Target, the ferric uptake regulation protein: MESSDLRSVGLKVTLPRLKILEMLEHSSTRHLSAEDIYRQLMDGGEDIGLATVYRVLTQFESAGLVTRHHFEGGHAVFELERGGHHDHLVCFSCGRVEEFHDETIEKRQRQLAKDHGFRMTEHSLIIYGECEACQRGETPASKLRPRSAVSQASQHDD

Starting design, a 66-residue minibinder: DDDDDDFNFSPEEMQDTIEDAEEFFDRFARNNGGINRRDRRDMEEFIAEIRRALRKRERRRRRRRS

Predicted complex (target, then binder):
Amino acid sequence: MESSDLRSVGLKVTLPRLKILEMLEHSSTRHLSAEDIYRQLMDGGEDIGLATVYRVLTQFESAGLVTRHHFEGGHAVFELERGGHHDHLVCFSCGRVEEFHDETIEKRQRQLAKDHGFRMTEHSLIIYGECEACQRGETPASKLRPRSAVSQASQHDD
Amino acid sequence: DDDDDDFNFSPEEMQDTIEDAEEFFDRFARNNGGINRRDRRDMEEFIAEIRRALRKRERRRRRRRS
Repeated sequence: MESSDLRSVGLKVTLPRLKILEMLEHSSTRHLSAEDIYRQLMDGGEDIGLATVYRVLTQFESAGLVTRHHFEGGHAVFELERGGHHDHLVCFSCGRVEEFHDETIEKRQRQLAKDHGFRMTEHSLIIYGECEACQRGETPASKLRPRSAVSQASQHDD
Repeated sequence: DDDDDDFNFSPEEMQDTIEDAEEFFDRFARNNGGINRRDRRDMEEFIAEIRRALRKRERRRRRRRS
């Protein structure tokens, strides 16, 4: 993302805005919480405060540059608005978010809506599970969700 | 005007933003054993800023009705 993207949505270019935008653009998961962003900035040597990170993300959301997602069992996460629709896989153990798009699923959703007399204008699909790293026990303990808050709700294996 | 450097949000979106910010702040404190004094002050000021913007929108609506 370049500074011209900020100007195109009416936002003045500042260093915190550029750094956060760059981080969202290049994140391998493409979904970051405000805490993820804050910690990664600190690890990279940036002196950007917690409130500044949250303020910038809120400004980006207001300007339409990012979308905020509230997934069950986790923090809100942010991703760049790209104009294409994506559905989500969410790891209950670490909160990792994977995006996907499947035209066959979308066709079935449109048909389902039509069968019930709806014209579909938008939709969202979230699939919860456990990512490969967590299945193998390879996720750092610092990234795991509190077990008492999440894992106990999934007692039913039926 | 310069007061409009605030977010371009509806009153409902401002309220949602306040709630989300408070939830984030509380969760961050729990996950990290607290929040340092500077970050706590700055987050509280951010939330207060949005509350002030919301109150301004409510006052403008009341003036138009009267």

The site centred on the target's helical residues L50, A51, Y54, R55 and T58, with A34, E35 and Y38 to one side and E61 and S62 to the other. The target's R68, H70 and H75 lay alongside. The binder met this surface with an N-terminal loop and two helices. Every structure and outcome here was computed, and binding was never measured.

## Step 1: F24Q and E49A

The binder's F24, in helix 1, packed against target A34, E35, L50 and Y54, while E49 in helix 2 formed a salt bridge with target R55. Replacing both was predicted to be strongly deleterious. The variant could not be placed reliably on the target. Polar glutamine probably suited the largely hydrophobic patch poorly, though the lost salt bridge could also have mattered.

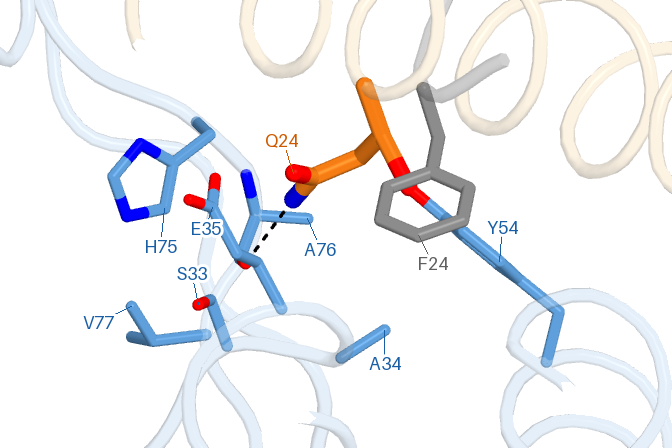
F24Q near target A34, E35 and Y54, with the old side chain gray, the new one orange and target residues blue. Dashes in these pictures mark polar contacts in a single prediction; the description keeps to bonds found in a majority of the models.

## Step 2: F9L and F46E

F9, in the binder's loop, rested on target T58 and S62, and F46 in helix 2 covered target Y54, R55 and T58. This pair also came out as strongly deleterious, with no dependable binding position. Removing the rings on both sides of T58, and putting a charge in place of one, may have cost too much packing.

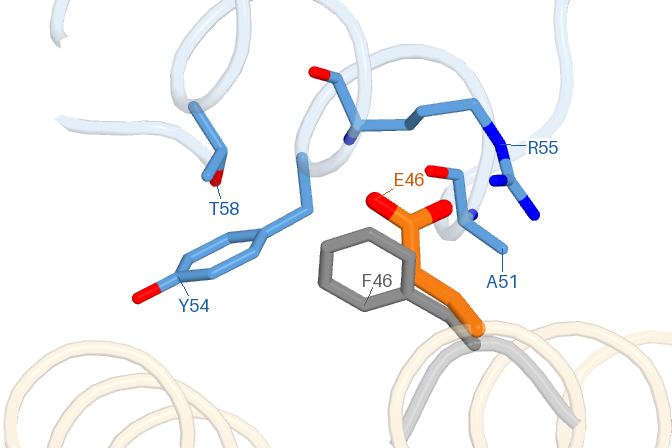
F46E with target A51, Y54, R55 and T58, the variant overlaid on the earlier design's pose.

## Step 3: F7Y and N31R

The loop's F7 lay against target T58 and Q59, and N31 in helix 1 only grazed target E35. Together the changes were predicted to be beneficial, and both entered the parent sequence. Y7 kept the same partners, R31 formed a salt bridge with E35, and binder F25 gained packing on target L50 and A51. The new charge pair is a plausible reason, though its share was not isolated.

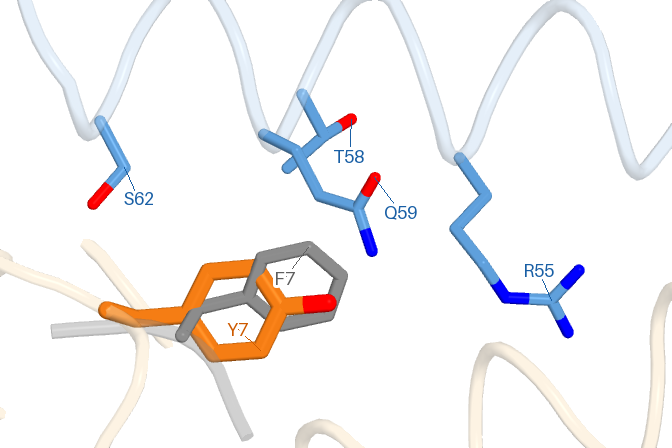
F7Y beside target R55, T58, Q59 and S62.

## Step 4: N8Y and R38Y

The binder's N8 hydrogen-bonded to target S62 through the backbone, and its R38, in helix 2, paired with target D47. Tyrosines at both positions were predicted to be deleterious. The backbone bond survived, but the tyrosine replacing R38 found no stable partner, and binder Y7 lost target Q59. Giving up the salt bridge may explain the decline.

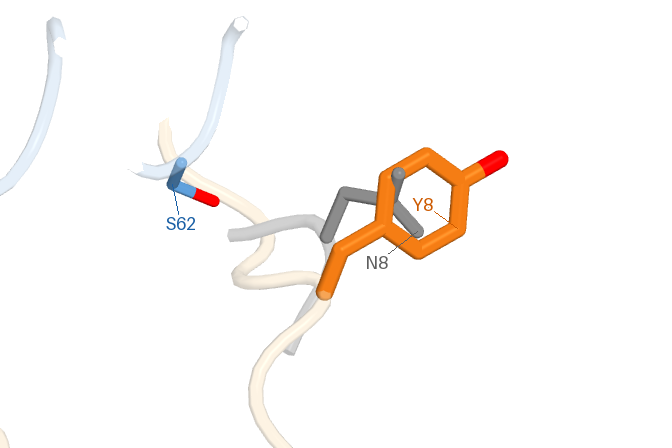
N8Y next to target S62.

## Step 5: F9V

In the parent sequence, F9 packed on target T58, E61 and S62. Valine alone was enough for a strongly deleterious prediction. V9 still touched E61 and S62 but no longer reached T58, and binder E13 ended up near the like charge of target E61. The short, branched side chain probably could not anchor the loop as the ring had.

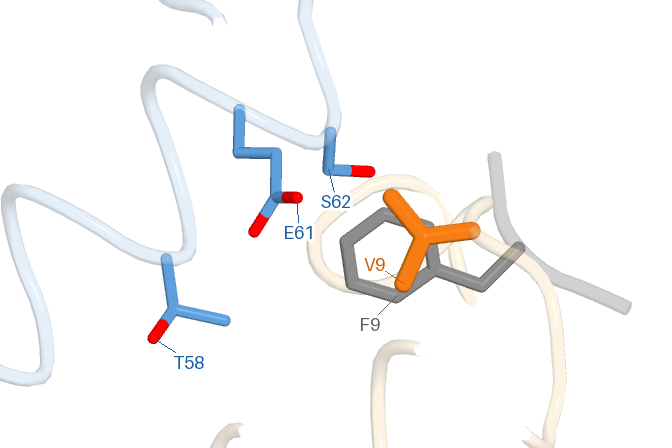
F9V with target T58, E61 and S62.

## Step 6: R31Q and E45D

Binder R31 held its salt bridge to target E35, whereas E45 in helix 2 merely brushed target R55. The predicted effect of changing both was strongly deleterious. D45 remained marginal, Q31 made no lasting contact, and binder R27 lost a hydrogen bond to the backbone of target G74. As in step 3, the result suggests that a positive charge facing E35 was useful.

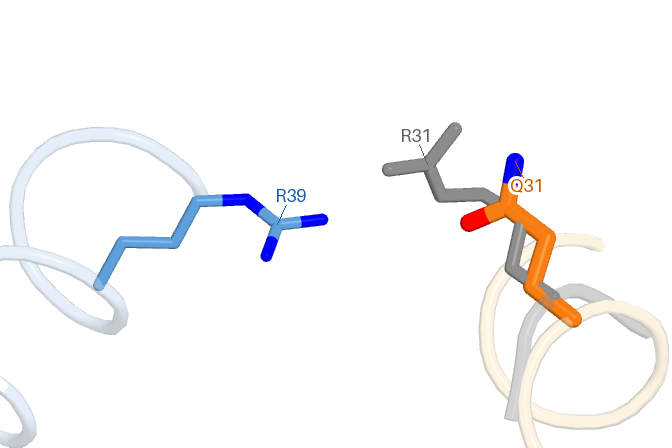
R31Q near target R39, with the old binder overlaid on the new pose.

## Step 7: S10T and F24L

The loop's S10 had no consistent contact, while F24 sat on target A34, E35, L50 and Y54. This combination was predicted to be beneficial and became the parent sequence. T10 stayed clear of the target, and L24 kept A34, L50 and Y54. Binder T17 gained packing and a backbone hydrogen bond with Y54, and binder D20 packed on target H70. A smaller hydrophobic residue may have let helix 1 settle more closely, although S10T could have contributed.

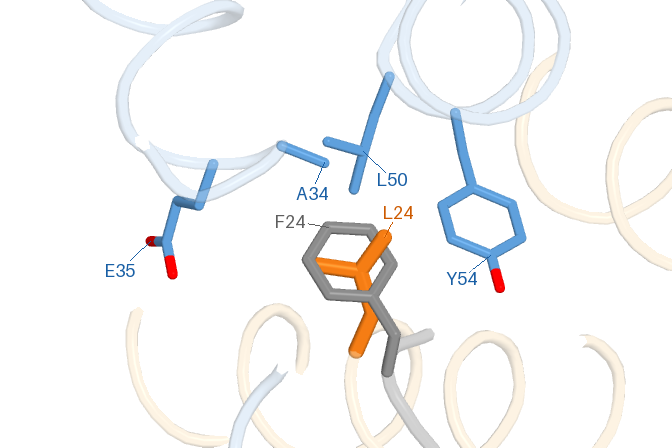
F24L among target A34, E35, L50 and Y54.

## Step 8: L24Y and F46A

Binder L24 contacted target A34, L50 and Y54, and F46 covered target Y54, R55 and T58. The outcome was predicted to be strongly deleterious, and the binder shifted on the target. Y24 added a hydrogen bond to the backbone of target E35, but A46 touched only A51 and R55, and binder T17 lost its hold on Y54. Extra bulk in helix 1 and a hollow beside helix 2 could each have disturbed the fit.

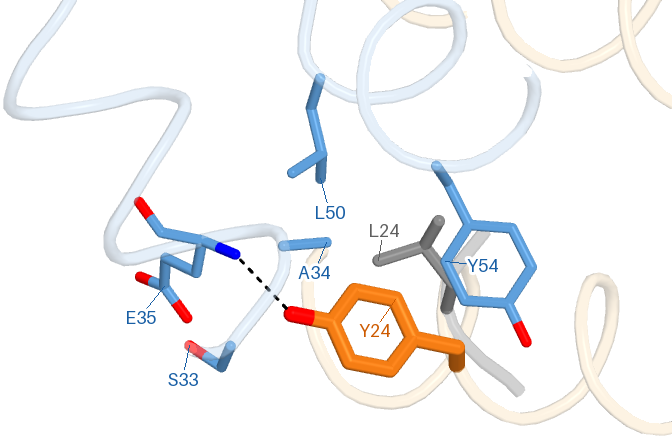
L24Y with target S33, A34, E35, L50 and Y54.

## Step 9: F46V

This time the binder's F46, lying across target Y54, R55 and T58, was changed alone. Valine was predicted to be neutral, so the parent sequence kept phenylalanine. V46 packed on target A51 and R55, and binder F25 picked up A51 and Y54, while binder D39 lost target G49 and L50. Repacking by F25 may have compensated. The ring at 46 therefore seemed dispensable, pointing to other causes in steps 2 and 8.

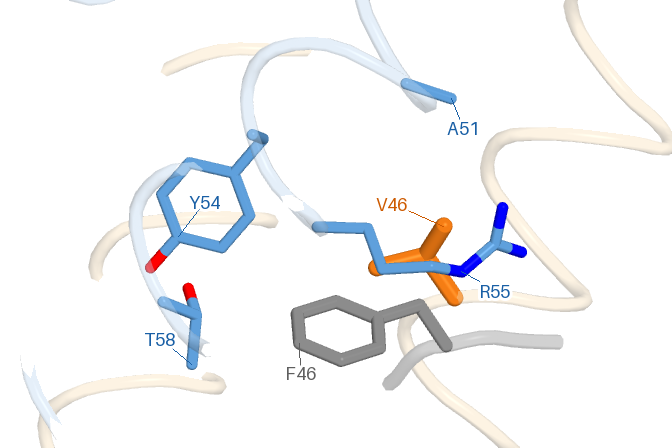
F46V beside target A51, Y54, R55 and T58.

## Step 10: T17V and R27D

In helix 1, T17 packed on target Y54, made a backbone hydrogen bond with it, and also hydrogen-bonded to target R68. R27 paired with target E35 and leaned on H75. The prediction for the two changes was neutral, and the variant was set aside. V17 exchanged the R68 bond for packing on target T58. D27 hydrogen-bonded to H75 but brought a negative charge close to E35, so a gain and a loss may have cancelled.

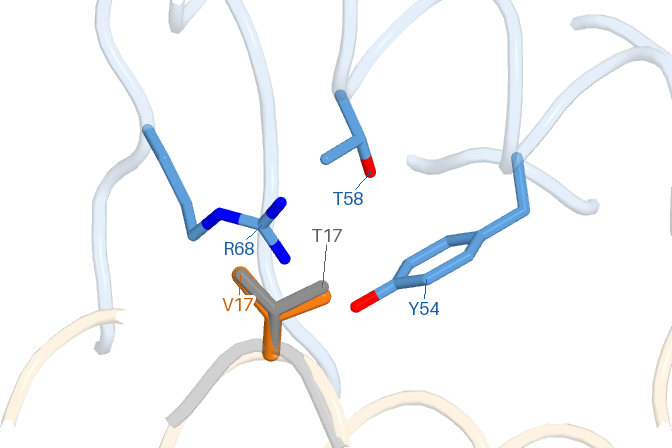
T17V with target Y54, T58 and R68.

## Step 11: R27K

Lysine preserved the charge of binder R27, which bridged to target E35 and packed on H75. The change was predicted to be deleterious. K27 made no salt bridge and hardly reached H75. Charge alone was apparently insufficient: arginine's longer reach and flat guanidinium group probably let it engage both partners.

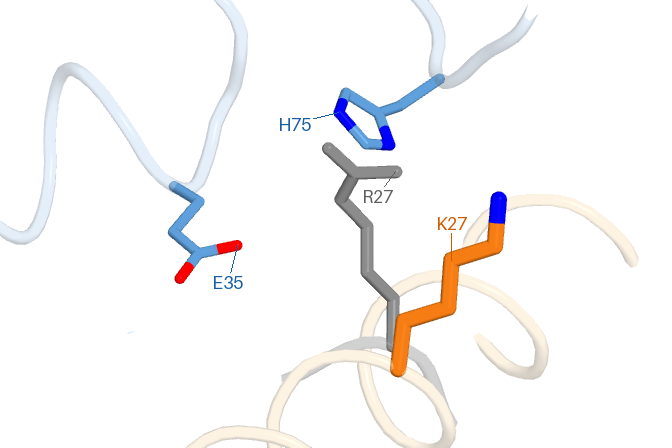
R27K near target E35 and H75.

## Step 12: E49L

Binder E49 formed the salt bridge to target R55. Leucine in its place was predicted to be neutral and was not kept. L49 had no persistent target contact, suggesting that the bridge added little. That also makes F24Q the likelier cause of the step 1 result.

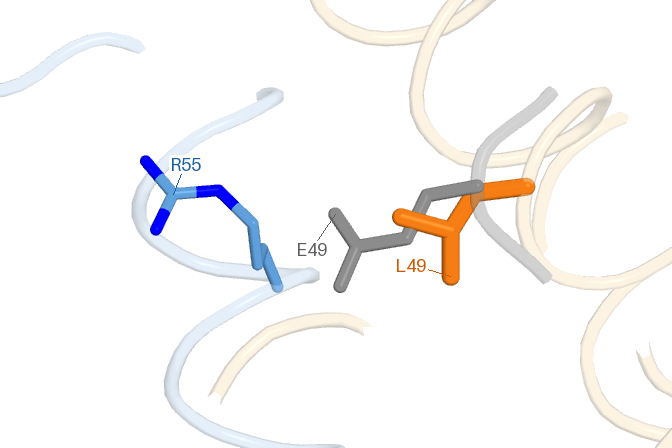
E49L opposite target R55.

## Step 13: F9R and R27Q

The binder's F9 packed on target T58, E61 and S62, and R27 engaged target E35 and H75. Replacing them together gave a strongly deleterious prediction. R9 only skimmed T58, Q59 and S62, Q27 scarcely met H75, and binder N8 lost its backbone bond to S62. Both positions had been sensitive to single changes, so both probably contributed.

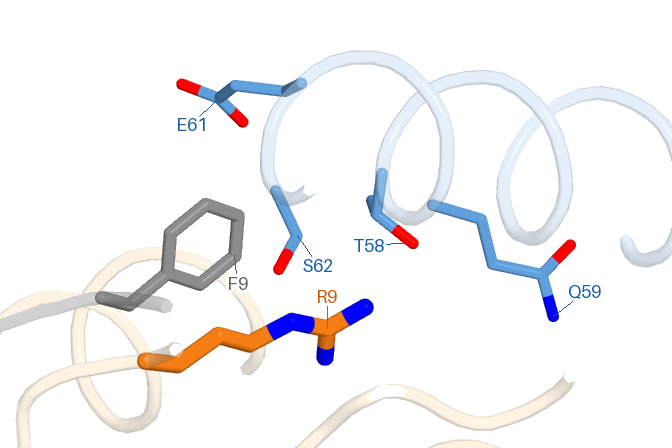
F9R with target T58, Q59, E61 and S62.

## Step 14: T17V

Binder T17, in contact with target Y54 and R68, was now changed without R27D. On its own, valine was predicted to be beneficial, and it joined the parent sequence. V17 gave up the R68 hydrogen bond, kept its Y54 contacts and added packing on target T58. Binder D20 also gained packing on Y54. A methyl group seemed to suit this spot better than a hydroxyl, and the comparison implies that R27D had offset the benefit in step 10.

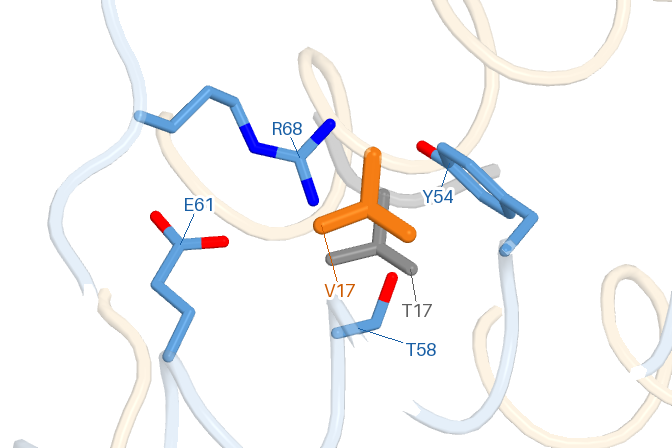
T17V among target Y54, T58, E61 and R68.

## Step 15: F28M

F28, in the binder's helix 1, packed against target E35, Y38 and L50. Methionine was predicted to be deleterious here. M28 reached the same residues, but binder F25 lost target L50 and A51, and binder D20 lost its packing on Y54. A flexible chain may have supported the neighbouring contacts less well than a rigid ring.

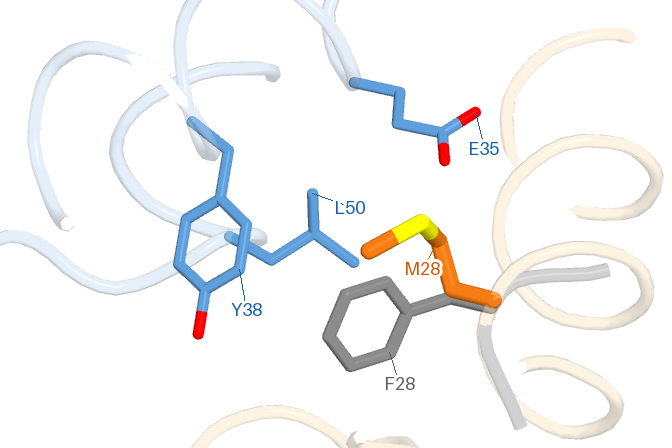
F28M with target E35, Y38 and L50.

## Step 16: Y7F and R27Y

By now the binder's Y7 only lightly touched target R55 and S62, while R27 still held target E35 and H75. This pair was predicted to be strongly deleterious. F7 remained peripheral. Y27 packed on E35 and H75 without a salt bridge, and binder R31 lost its bridge as well. Losing the charge pairing at E35 is the likelier explanation, though the missing Y7 hydroxyl cannot be excluded.

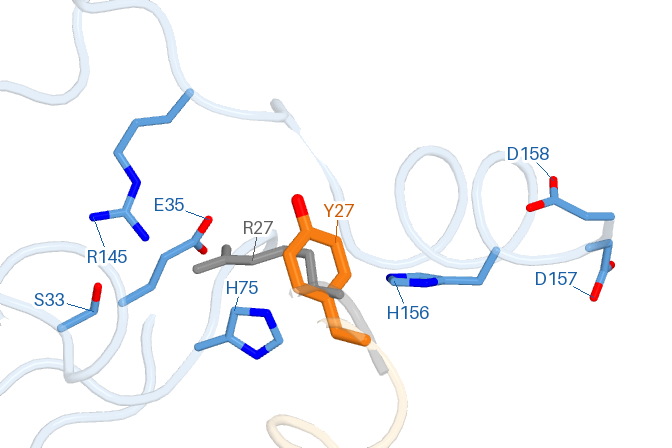
R27Y with nearby target residues, including S33, E35 and H75.

## Step 17: F28L

Leucine replaced binder F28 over target E35, Y38 and L50. The predicted effect was strongly deleterious. L28 kept E35 and L50 but missed Y38, and binder L24 came away from target A34 and Y54. Leucine was probably too short to span this patch, a reminder that the change favored as part of step 7 did not transfer one turn along the helix.

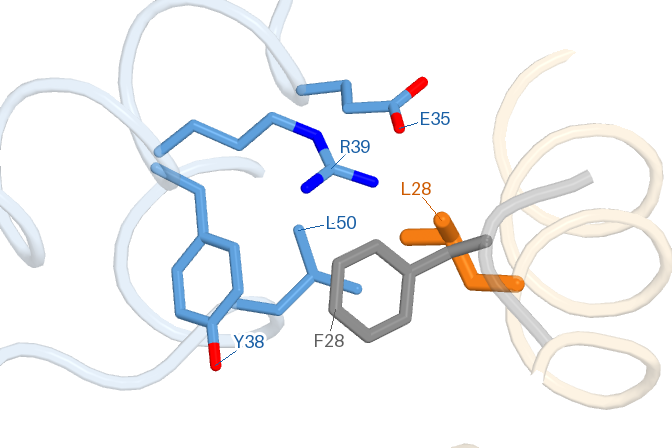
F28L beside target E35, Y38, R39 and L50.

## Step 18: N8S and F28W

Binder N8 made its backbone bond to target S62, and F28 packed on target E35, Y38 and L50. The combination was predicted to be neutral, leaving the parent sequence unchanged. S8 added hydrogen bonding to S62, and W28 kept the old contacts while extending to target R39 and M42. A larger ring appeared to be tolerated, but the contacts do not explain why these additions brought no gain.

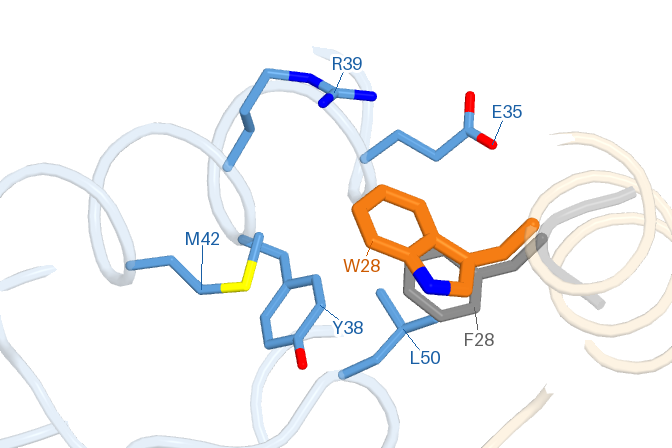
F28W with target E35, Y38, R39, M42 and L50.

## What the target wants

The best design came from step 14 and carried F7Y, S10T, T17V, F24L and N31R. Its interface was confidently modelled, and it was predicted to be far better than the start.

Final sequence: DDDDDDYNFTPEEMQDVIEDAEELFDRFARRNGGINRRDRRDMEEFIAEIRRALRKRERRRRRRRS

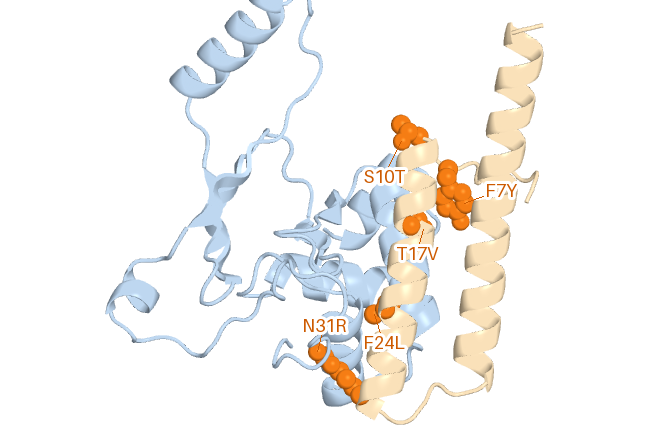
The final complex, with the target pale blue, the binder pale orange and side chains that differ from the start as orange spheres.

The predictions favor hydrophobic cover over the target's L50, Y54 and T58, with side chains sized to each spot. On the binder, that meant valine at 17 and leucine at 24, supported by A21, F25 and M43. Position 28 favored an aromatic ring that reached target Y38, and position 9 favored phenylalanine against target T58, E61 and S62.

Around that core, the predictions favor binder arginines at 27 and 31 facing target E35, and probably at 38 facing target D47. Binder D20 paired with target R68 and H70, but was never varied. There was more freedom in helix 2, where valine at 46 and leucine at 49 were each tolerated.

The changes to avoid, by these predictions, are valine at binder position 9, methionine or leucine at 28, and lysine or aspartate at 27. Glutamine or tyrosine at 24, and uncharged residues at 27 or 31, also look unfavorable, though they were only tried alongside other changes.